Client: My target is a bacterial sigma-70 family RNA polymerase sigma factor: MTTLAPDDVTGLLHEWRQGDAAAFEKLMPLVYGEMRRLAHRYMRQERGGHTLQTTALINEAYLRLVGQRQVEWQGRAHFFAVTAQVMRHVLIDHARRLHLLKRGGAEAQRVELFEAEAMTRERAAELVALDEALRELARLDERKASVVELRYFGGLSLEETAEVLEVSVMTVRRDWRAAKAWLYKEVMCDDS

The starting design is a 63-residue minibinder: SDDEDALFREVFDALLRPMLPEEAQERIEALLSSRSPRDRSIGKRLVIALIEVFYQYWEKRRQ

A model of the two together, with the target as the first chain:
């Protein structure tokens, strides 16, 4: 079992930022090893299993994307798509936990008092509703749903989204506008 | 811990930030810098998951 001091990793990362491609090849296994050790430590520290379940969900989403064999791993565009999915899964998982806290339980109420600066319960409910509306949109128009996932959760520009989806920027612009209008009706006009 | 938090930030800044869309960078930065321990934990989970993805991508390109 090896524990690296943060300064050791930081020093190697600084050398990488100076543009040495050979340094990257040496650095990456060390950083990955340290990140894996930290992830394992999280699992042991989280007695309730929260971190483990979230990590498993993220890994499952990644394996599903790669396992589809329809998206070749070709650098930036693939990473952007995976990033959007990871962001969505992690944020929605958090929002669902906050949404369920409305249902009661001693543990839920203790969490509420501690999170004064965190995502509000109203915002969490809105995100859960958004995720459900996106699932519905995906059934009706998969491309529009993908545009929302990439833009809203992944933070991709119109150009980056067009690259990932292999459509024109104009198509993305139209899809983004239409999807926002549709989702607004489904989420905001249906709040009672 | 502070040392652990510093490590996640250095990994994010050096390896992930250059590979991420600008708005995604800002969102993860906000989580890692949040006063909420829960937000910081979410940010760390994102960093771990994205490093896993990046490493698998890097490994496949080496083959």
């Amino acid at each position: 079992m090896t524990t690296l001091a943060p300064d050791d990793v930081t020093g190697l990362l600084h050398e990488w930022r100076q543009g040495d491609a050979a340094a990257f090849e040496k650095l990456m296994p060390l950083v990955y090893g340290e990140m894996r050790r930290l992830a394992h430590r999280y699992m042991r520290q989280e007695r309730g299993g929260h971190t483990l379940q979230t990590t498993a969900l993220i890994n499952e989403a990644y394996l599903r994307l790669v396992g589809q064999r329809q998206v070749e791993w070709q650098g930036r565009a693939h990473f952007f798509a995976v990033t959007a999915q990871v962001m969505r899964h992690v944020l929605i998982d958090h929002a669902r936990r906050l949404h369920l806290l409305k249902r009661g339980g001693a543990e839920a109420q203790r969490v509420e008092l501690f999170e004064a600066e965190a995502m509000t319960r109203e915002r969490a409910a809105e995100l859960v509703a958004l995720d459900e509306a996106l699932r519905e949109l995906a059934r009706l128009d998969e491309r529009k749903a993908s545009v929302v996932e990439l833009r809203y959760f992944g933070g991709l520009s119109l150009e980056e989204t067009a690259e990932v989806l292999e459509v024109s920027v104009m198509t993305v612009r139209r899809d983004w506008r239409a999807a926002k209008a549709w989702l607004y009706k489904e989420v905001m006009c249906d709040d009672s | 811990s502070d040392d652990e938090d510093a490590l996640f930030r250095e990994v994010f800044d050096a390896l992930l930030r250059p590979m991420l869309p600008e708005e995604a960078q800002e969102r993860i930065e906000a989580l890692l810098s949040s006063r909420s321990p829960r937000d910081r934990s979410i940010g760390k989970r994102l960093v771990i998951a994205l490093i896993e993805v990046f490493y698998q991508y890097w490994e496949k390109r080496r083959q």

How does it sit?

Consultant: All structures and binding changes here are computed, not measured. The binder has three helices. Its first lays Phe8, Val11 and Leu15 against a target surface that includes Phe24, Val31, Met35 and Leu38. The following loop meets target Phe79, Phe80 and Thr83, and Arg27 in the second helix hydrogen-bonds to the backbone of target Tyr152 and Phe153. The long third helix runs from target His94, past Val86 and Tyr32, to Glu25.

Client: Call the best design so far the reference. With R45E, would the binder hold the target more firmly?

Consultant: Yes, far more firmly, by prediction. Binder Arg45, in the third helix, hydrogen-bonds to target Thr54 but sits near the like charge of target Arg97. Glu45 instead hydrogen-bonds to target His94 and rests against Tyr42, Met43 and Val90. Relief of charge repulsion plausibly contributes. This variant becomes the reference.

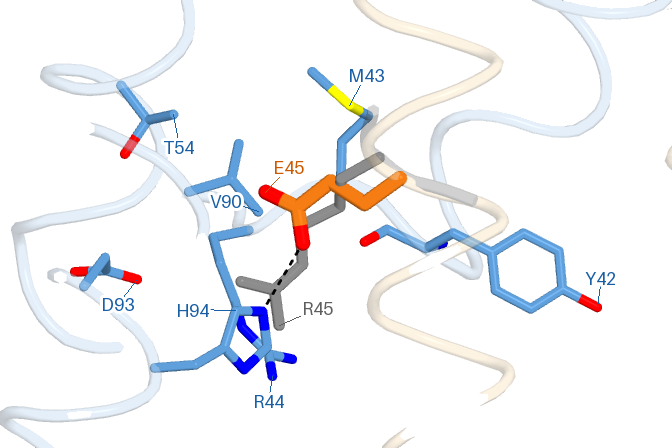
R45E, with the old side chain gray, the new one orange, and target residues including Tyr42, Met43, Thr54 and His94 blue. Each close-up shows one of several predicted models, with close polar atoms joined by dashes; the text counts only contacts that most of the models share.

Client: If I introduce M19V, what happens to binding?

Consultant: Predicted binding drops sharply. Binder Met19, at the end of the first helix, lies against target Phe79. The variant has no reliable modelled placement, so its contacts are unknown. Short, branched valine may be unable to follow the aromatic ring as flexible methionine does. Met19 stays.

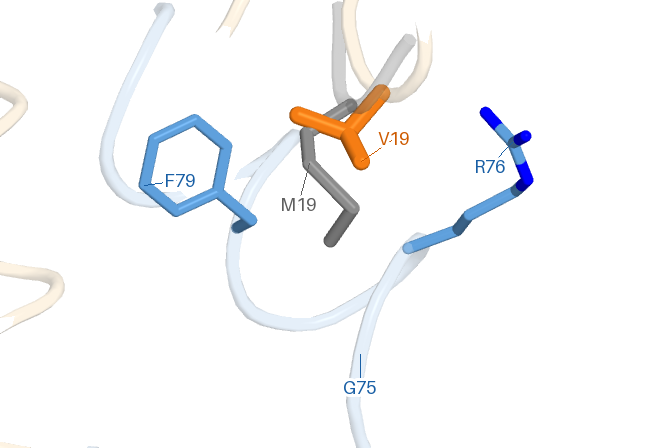
M19V laid onto the earlier design's pose, beside target Gly75, Arg76 and Phe79.

Client: Is the L46K variant worth pursuing for binding?

Consultant: No, it is predicted to bind much worse. Leu46, in the binder's third helix, covers target Val86, Met87 and Val90. No dependable arrangement emerges with lysine. The likely cost is burying a charge against a nonpolar patch that cannot replace the water around it. The swap is dropped.

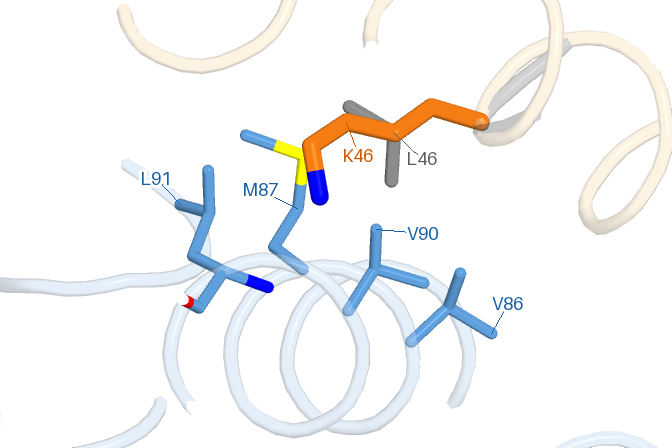
L46K laid onto the earlier design's pose, with target Val86, Met87, Val90 and Leu91.

Client: Is L20W predicted to improve on the reference?

Consultant: No, it is a large step backward. Leu20, in the binder's first loop, nestles against target Phe79 and Thr83, and with tryptophan the binder's position becomes uncertain. Both side chains are hydrophobic, so the trouble may be fitting a large, rigid double ring into leucine's space. Leu20 stays.

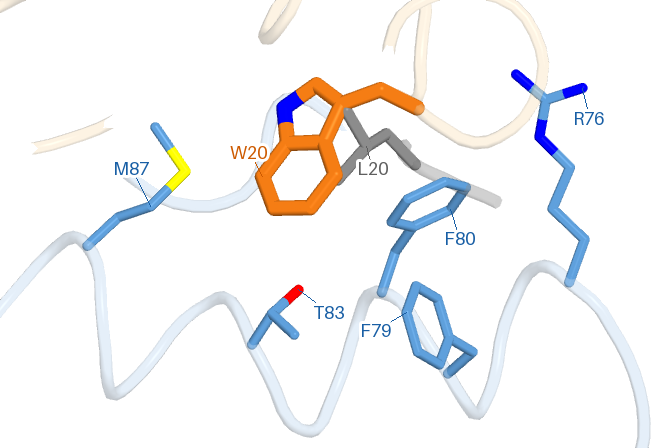
L20W with target Phe79, Phe80, Thr83 and Met87.

Client: What's the binding verdict on E52D?

Consultant: Favorable: stronger predicted binding. In the reference, Glu52 of the binder's third helix leans on target Tyr32. Asp52 keeps that contact and adds a hydrogen bond to it, although a few contacts with target Met43 and Met87 lapse elsewhere. Being one carbon shorter, aspartate may present the same acidic group to the tyrosine hydroxyl with less flexibility. E52D joins R45E in the reference.

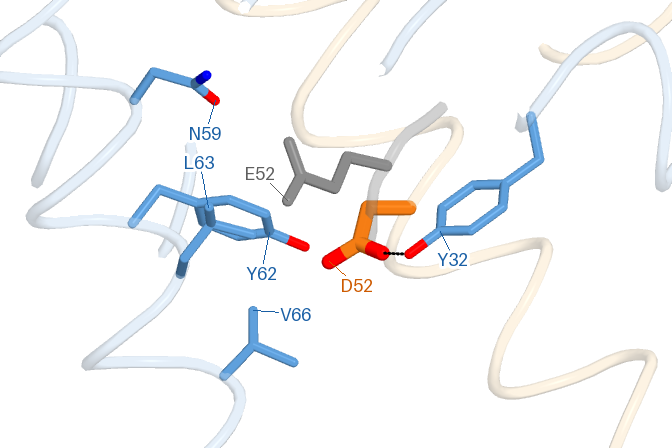
E52D with target Tyr32, Asn59 and Tyr62.

Client: Would going back with E45R give a firmer hold?

Consultant: No, the modelled hold is far weaker. In this reference, binder Glu45 only grazes target Thr51, Thr54 and Val90. Arg45 contacts target Val90 and even forms a salt bridge with Glu46, so the contacts alone don't explain the loss. Still, both directions of this swap favor glutamate, perhaps because of the wider charge environment. Glu45 stays.

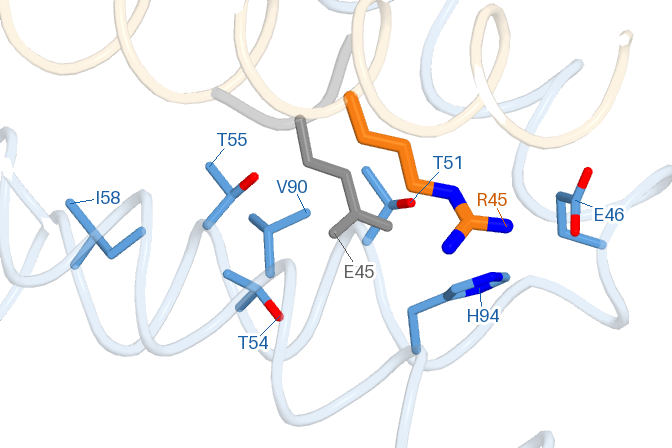
E45R with target Glu46, Thr51, Thr54, Val90 and His94.

Client: Suppose I introduce V11Q/L20I/V47E. What happens to binding?

Consultant: It is expected to fall steeply. In the reference, binder Val11 meets target Val31, binder Leu20 meets target Thr83, and Val47 in the third helix skims target Met35. The variant cannot be placed with confidence. Polar side chains near nonpolar surface could be responsible, as could the altered branching in the loop, but these effects cannot be separated. None of the swaps is kept.

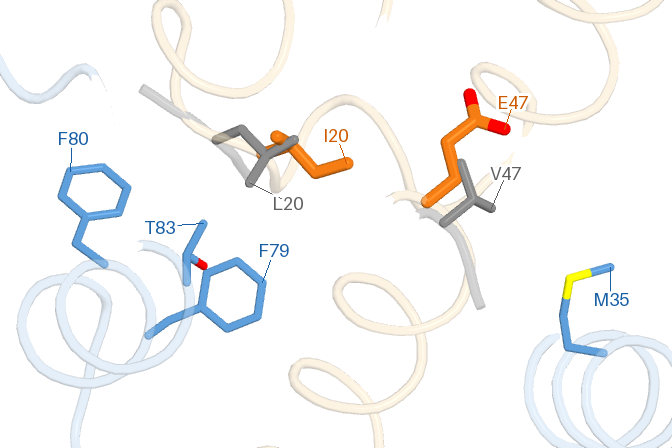
L20I/V47E laid onto the earlier design's pose, with target Met35, Phe79, Phe80 and Thr83.

Client: Is M19G worth pursuing?

Consultant: No, its computed binding is far worse. Binder Met19 loses its hold on target Phe79, and Gly19 only brushes target residues such as Phe80 and Thr83. The binder shifts, gaining some first-helix contacts while its Leu20 and Pro21 lose theirs. Together with the valine result, this suggests that methionine's reach helps seat the loop. The reference stands.

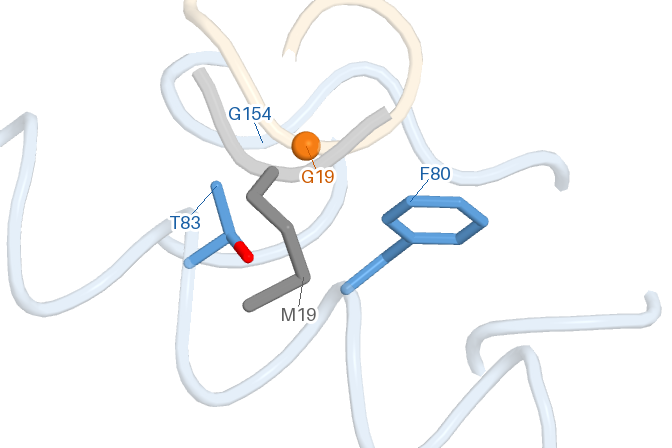
M19G with the old binder laid onto the new pose, beside target Phe80, Thr83 and Gly154.

Client: Against this target, is R35K predicted to be an improvement?

Consultant: No, it is roughly equal. Binder position 35 lies in the loop before the third helix, where neither arginine nor lysine makes lasting contact with the target. A few contacts come and go elsewhere, but keeping the charge at an unengaged position would be expected to matter little. Arg35 stays.

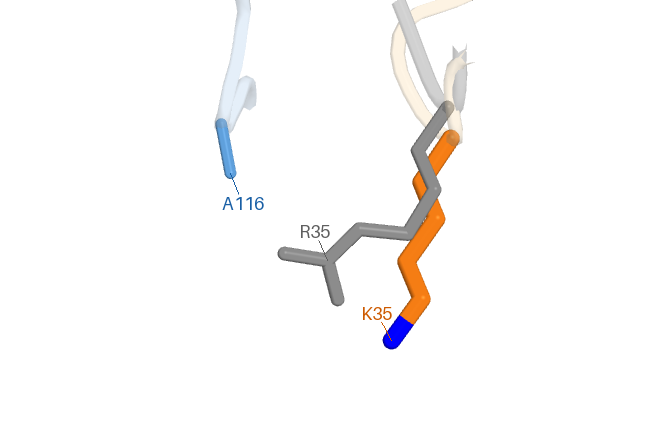
R35K with target Ala116.

Client: What's the verdict on K60F?

Consultant: Favorable: binding is predicted to strengthen. Lys60, near the end of the binder's third helix, has no consistent partner, whereas Phe60 settles against target Tyr62 and Val71. Binder Val53 and Tyr57 give up contacts with target Tyr62 and Trp73, respectively, but the new ring seems to repay that by covering nonpolar surface. The reference is now R45E/E52D/K60F.

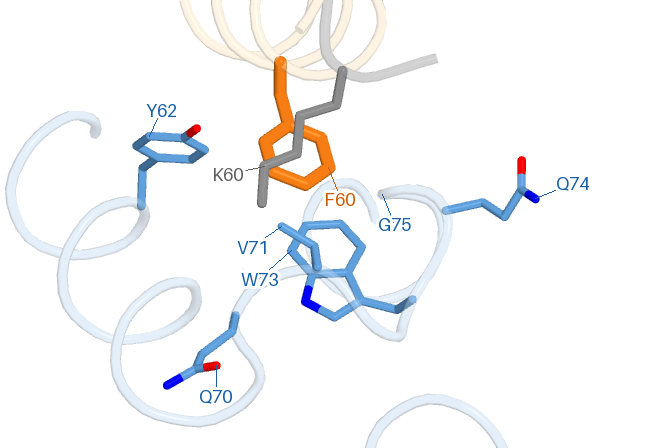
K60F with target Tyr62, Val71 and Trp73.

Client: With A14Y/I42Y/A49L, would the binder hold on more firmly?

Consultant: No, much less firmly in the prediction. Both binder alanines touch the target only lightly. Tyr14, in the first helix, now presses on target Leu13 and Arg17, and Leu49, in the third, reaches target Met43 and Thr54. However, binder Ile42 rests on target His94, while Tyr42 merely grazes target Leu57. The binder shifts, and its Glu45 loses a hydrogen bond to His94 that is present in this reference. The added bulk may push it out of position, though no single swap can be blamed. All three are dropped.

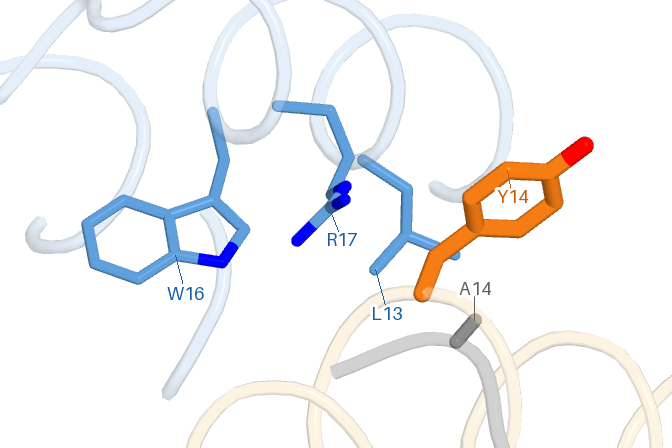
A14Y with target Leu13, Trp16 and Arg17.

Client: What happens to binding if I introduce Y55V?

Consultant: Predicted binding decreases greatly. Tyr55, in the binder's third helix, lies against target Met28 and Tyr32. Val55 still touches both, but presumably covers them less fully, and valine is less suited to a helix. The salt bridge from binder Arg62 to target Glu25 also disappears. Tyr55 stays.

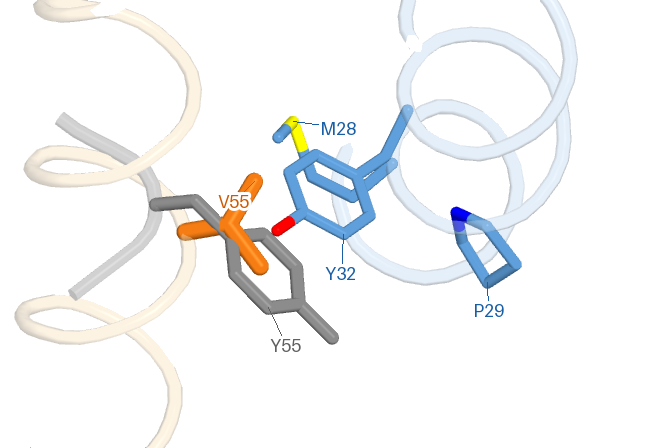
Y55V with target Met28, Pro29 and Tyr32.

Client: Is the A14V variant worth pursuing?

Consultant: Not for binding, which is predicted to stay about the same. Binder Ala14 skims target Leu13, Trp16 and Arg17, and Val14 makes fuller contact with Leu13 and Arg17. That extra contact brings no evident benefit, so Ala14 remains.

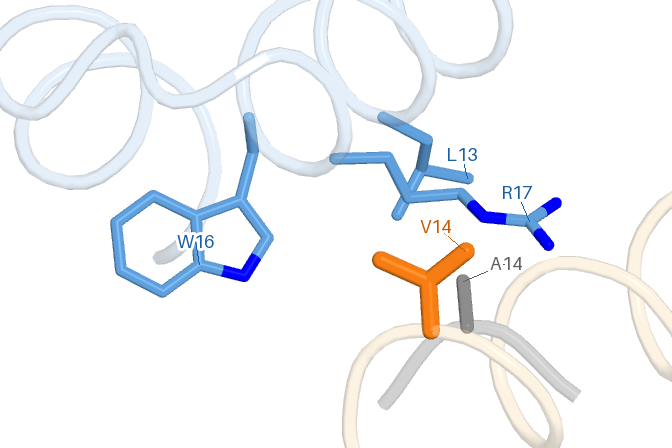
A14V with target Leu13, Trp16 and Arg17.

Client: Is Y55L expected to improve on the reference?

Consultant: No, it is a big predicted step backward. Binder Leu55 keeps the contact with target Tyr32 but loses Met28, and the binder shifts, shedding first-helix contacts with target Leu27 and Val31. Leucine suits helices well, so helix preference cannot explain both swaps here. The common loss is tyrosine's broad ring and hydroxyl, and the ring probably matters for spanning Met28 and Tyr32. The reference is unchanged.

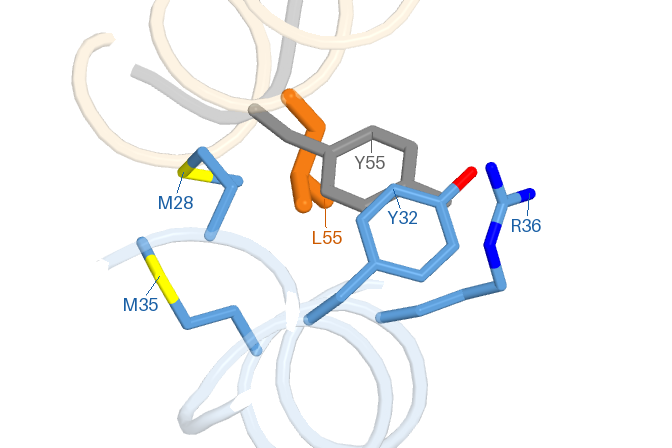
Y55L with the old binder laid onto the new pose, beside target Met28, Tyr32, Met35 and Arg36.

Client: What's the binding verdict on V11I/L46I/A49H?

Consultant: Favorable: stronger modelled binding. Binder Ile11 keeps valine's contact with target Val31 and extends to Met35. Binder Ile46 covers target Met87 and Val90, as leucine does. Where binder Ala49 just brushes target Thr54, Ile58 and Val86, His49 fits against Met43, Thr51 and Val86 and hydrogen-bonds to Thr55. A ring with polar nitrogens seems suited to that partly polar site, but the credit belongs to the three swaps together. All are carried forward.

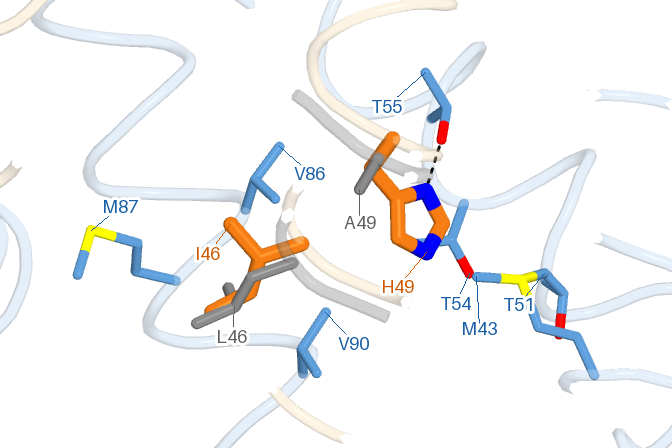
L46I/A49H with target Met43, Thr51, Thr55, Val86, Met87 and Val90.

Client: Which design comes out best overall?

Consultant: V11I/R45E/L46I/A49H/E52D/K60F, which is predicted to bind far better than the start and has a confidently modelled interface. Its sequence is: SDDEDALFREIFDALLRPMLPEEAQERIEALLSSRSPRDRSIGKEIVIHLIDVFYQYWEFRRQ

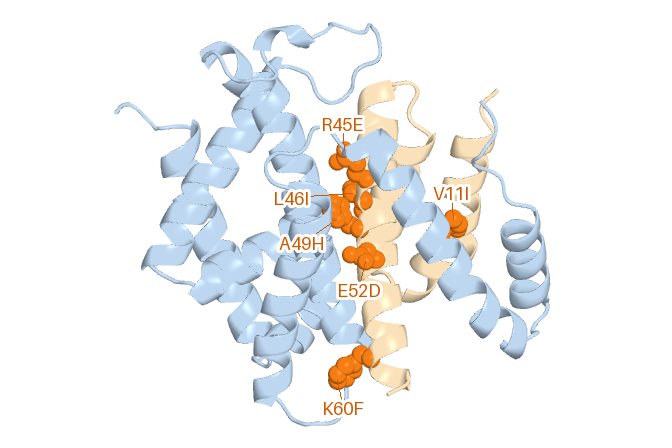
The whole final complex, with the target pale blue, the binder pale orange and side chains that differ from the start as orange spheres.

Client: So what does this target want from a binder?

Consultant: The predictions favor a closely fitted nonpolar face with a few well-placed polar groups. Binder Phe8, Ile11, Leu15, Ile48 and Ile51 cover the target surface around Val31 and Met35, while binder Phe54, Tyr55 and Trp58 gather around target Met28. Binder Met19, Leu20 and Leu50 cover target Phe79. Of these binder positions, the variants most directly support a long, flexible side chain at 19, a moderately sized one at 20 and tyrosine at 55. Position 46 suits leucine or isoleucine against target Met87 and Val90.

Among polar groups, the predictions favor binder Glu45 near target His94 and the short Asp52 at target Tyr32. Binder His49 at target Thr55 is supported only as part of a combination. Binder Arg27 and Arg62 retain their polar contacts, though no swap tests them. Phenylalanine is favored at binder position 60, but its contacts do not persist in the final model, so its role is less certain.

On the binder, the predictions argue against arginine at 45, lysine at 46, a short side chain at 19, tryptophan at 20 and smaller aliphatic replacements for Tyr55. They also caution against judging a swap by added contacts alone, since a new contact can accompany unchanged or much weaker predicted binding.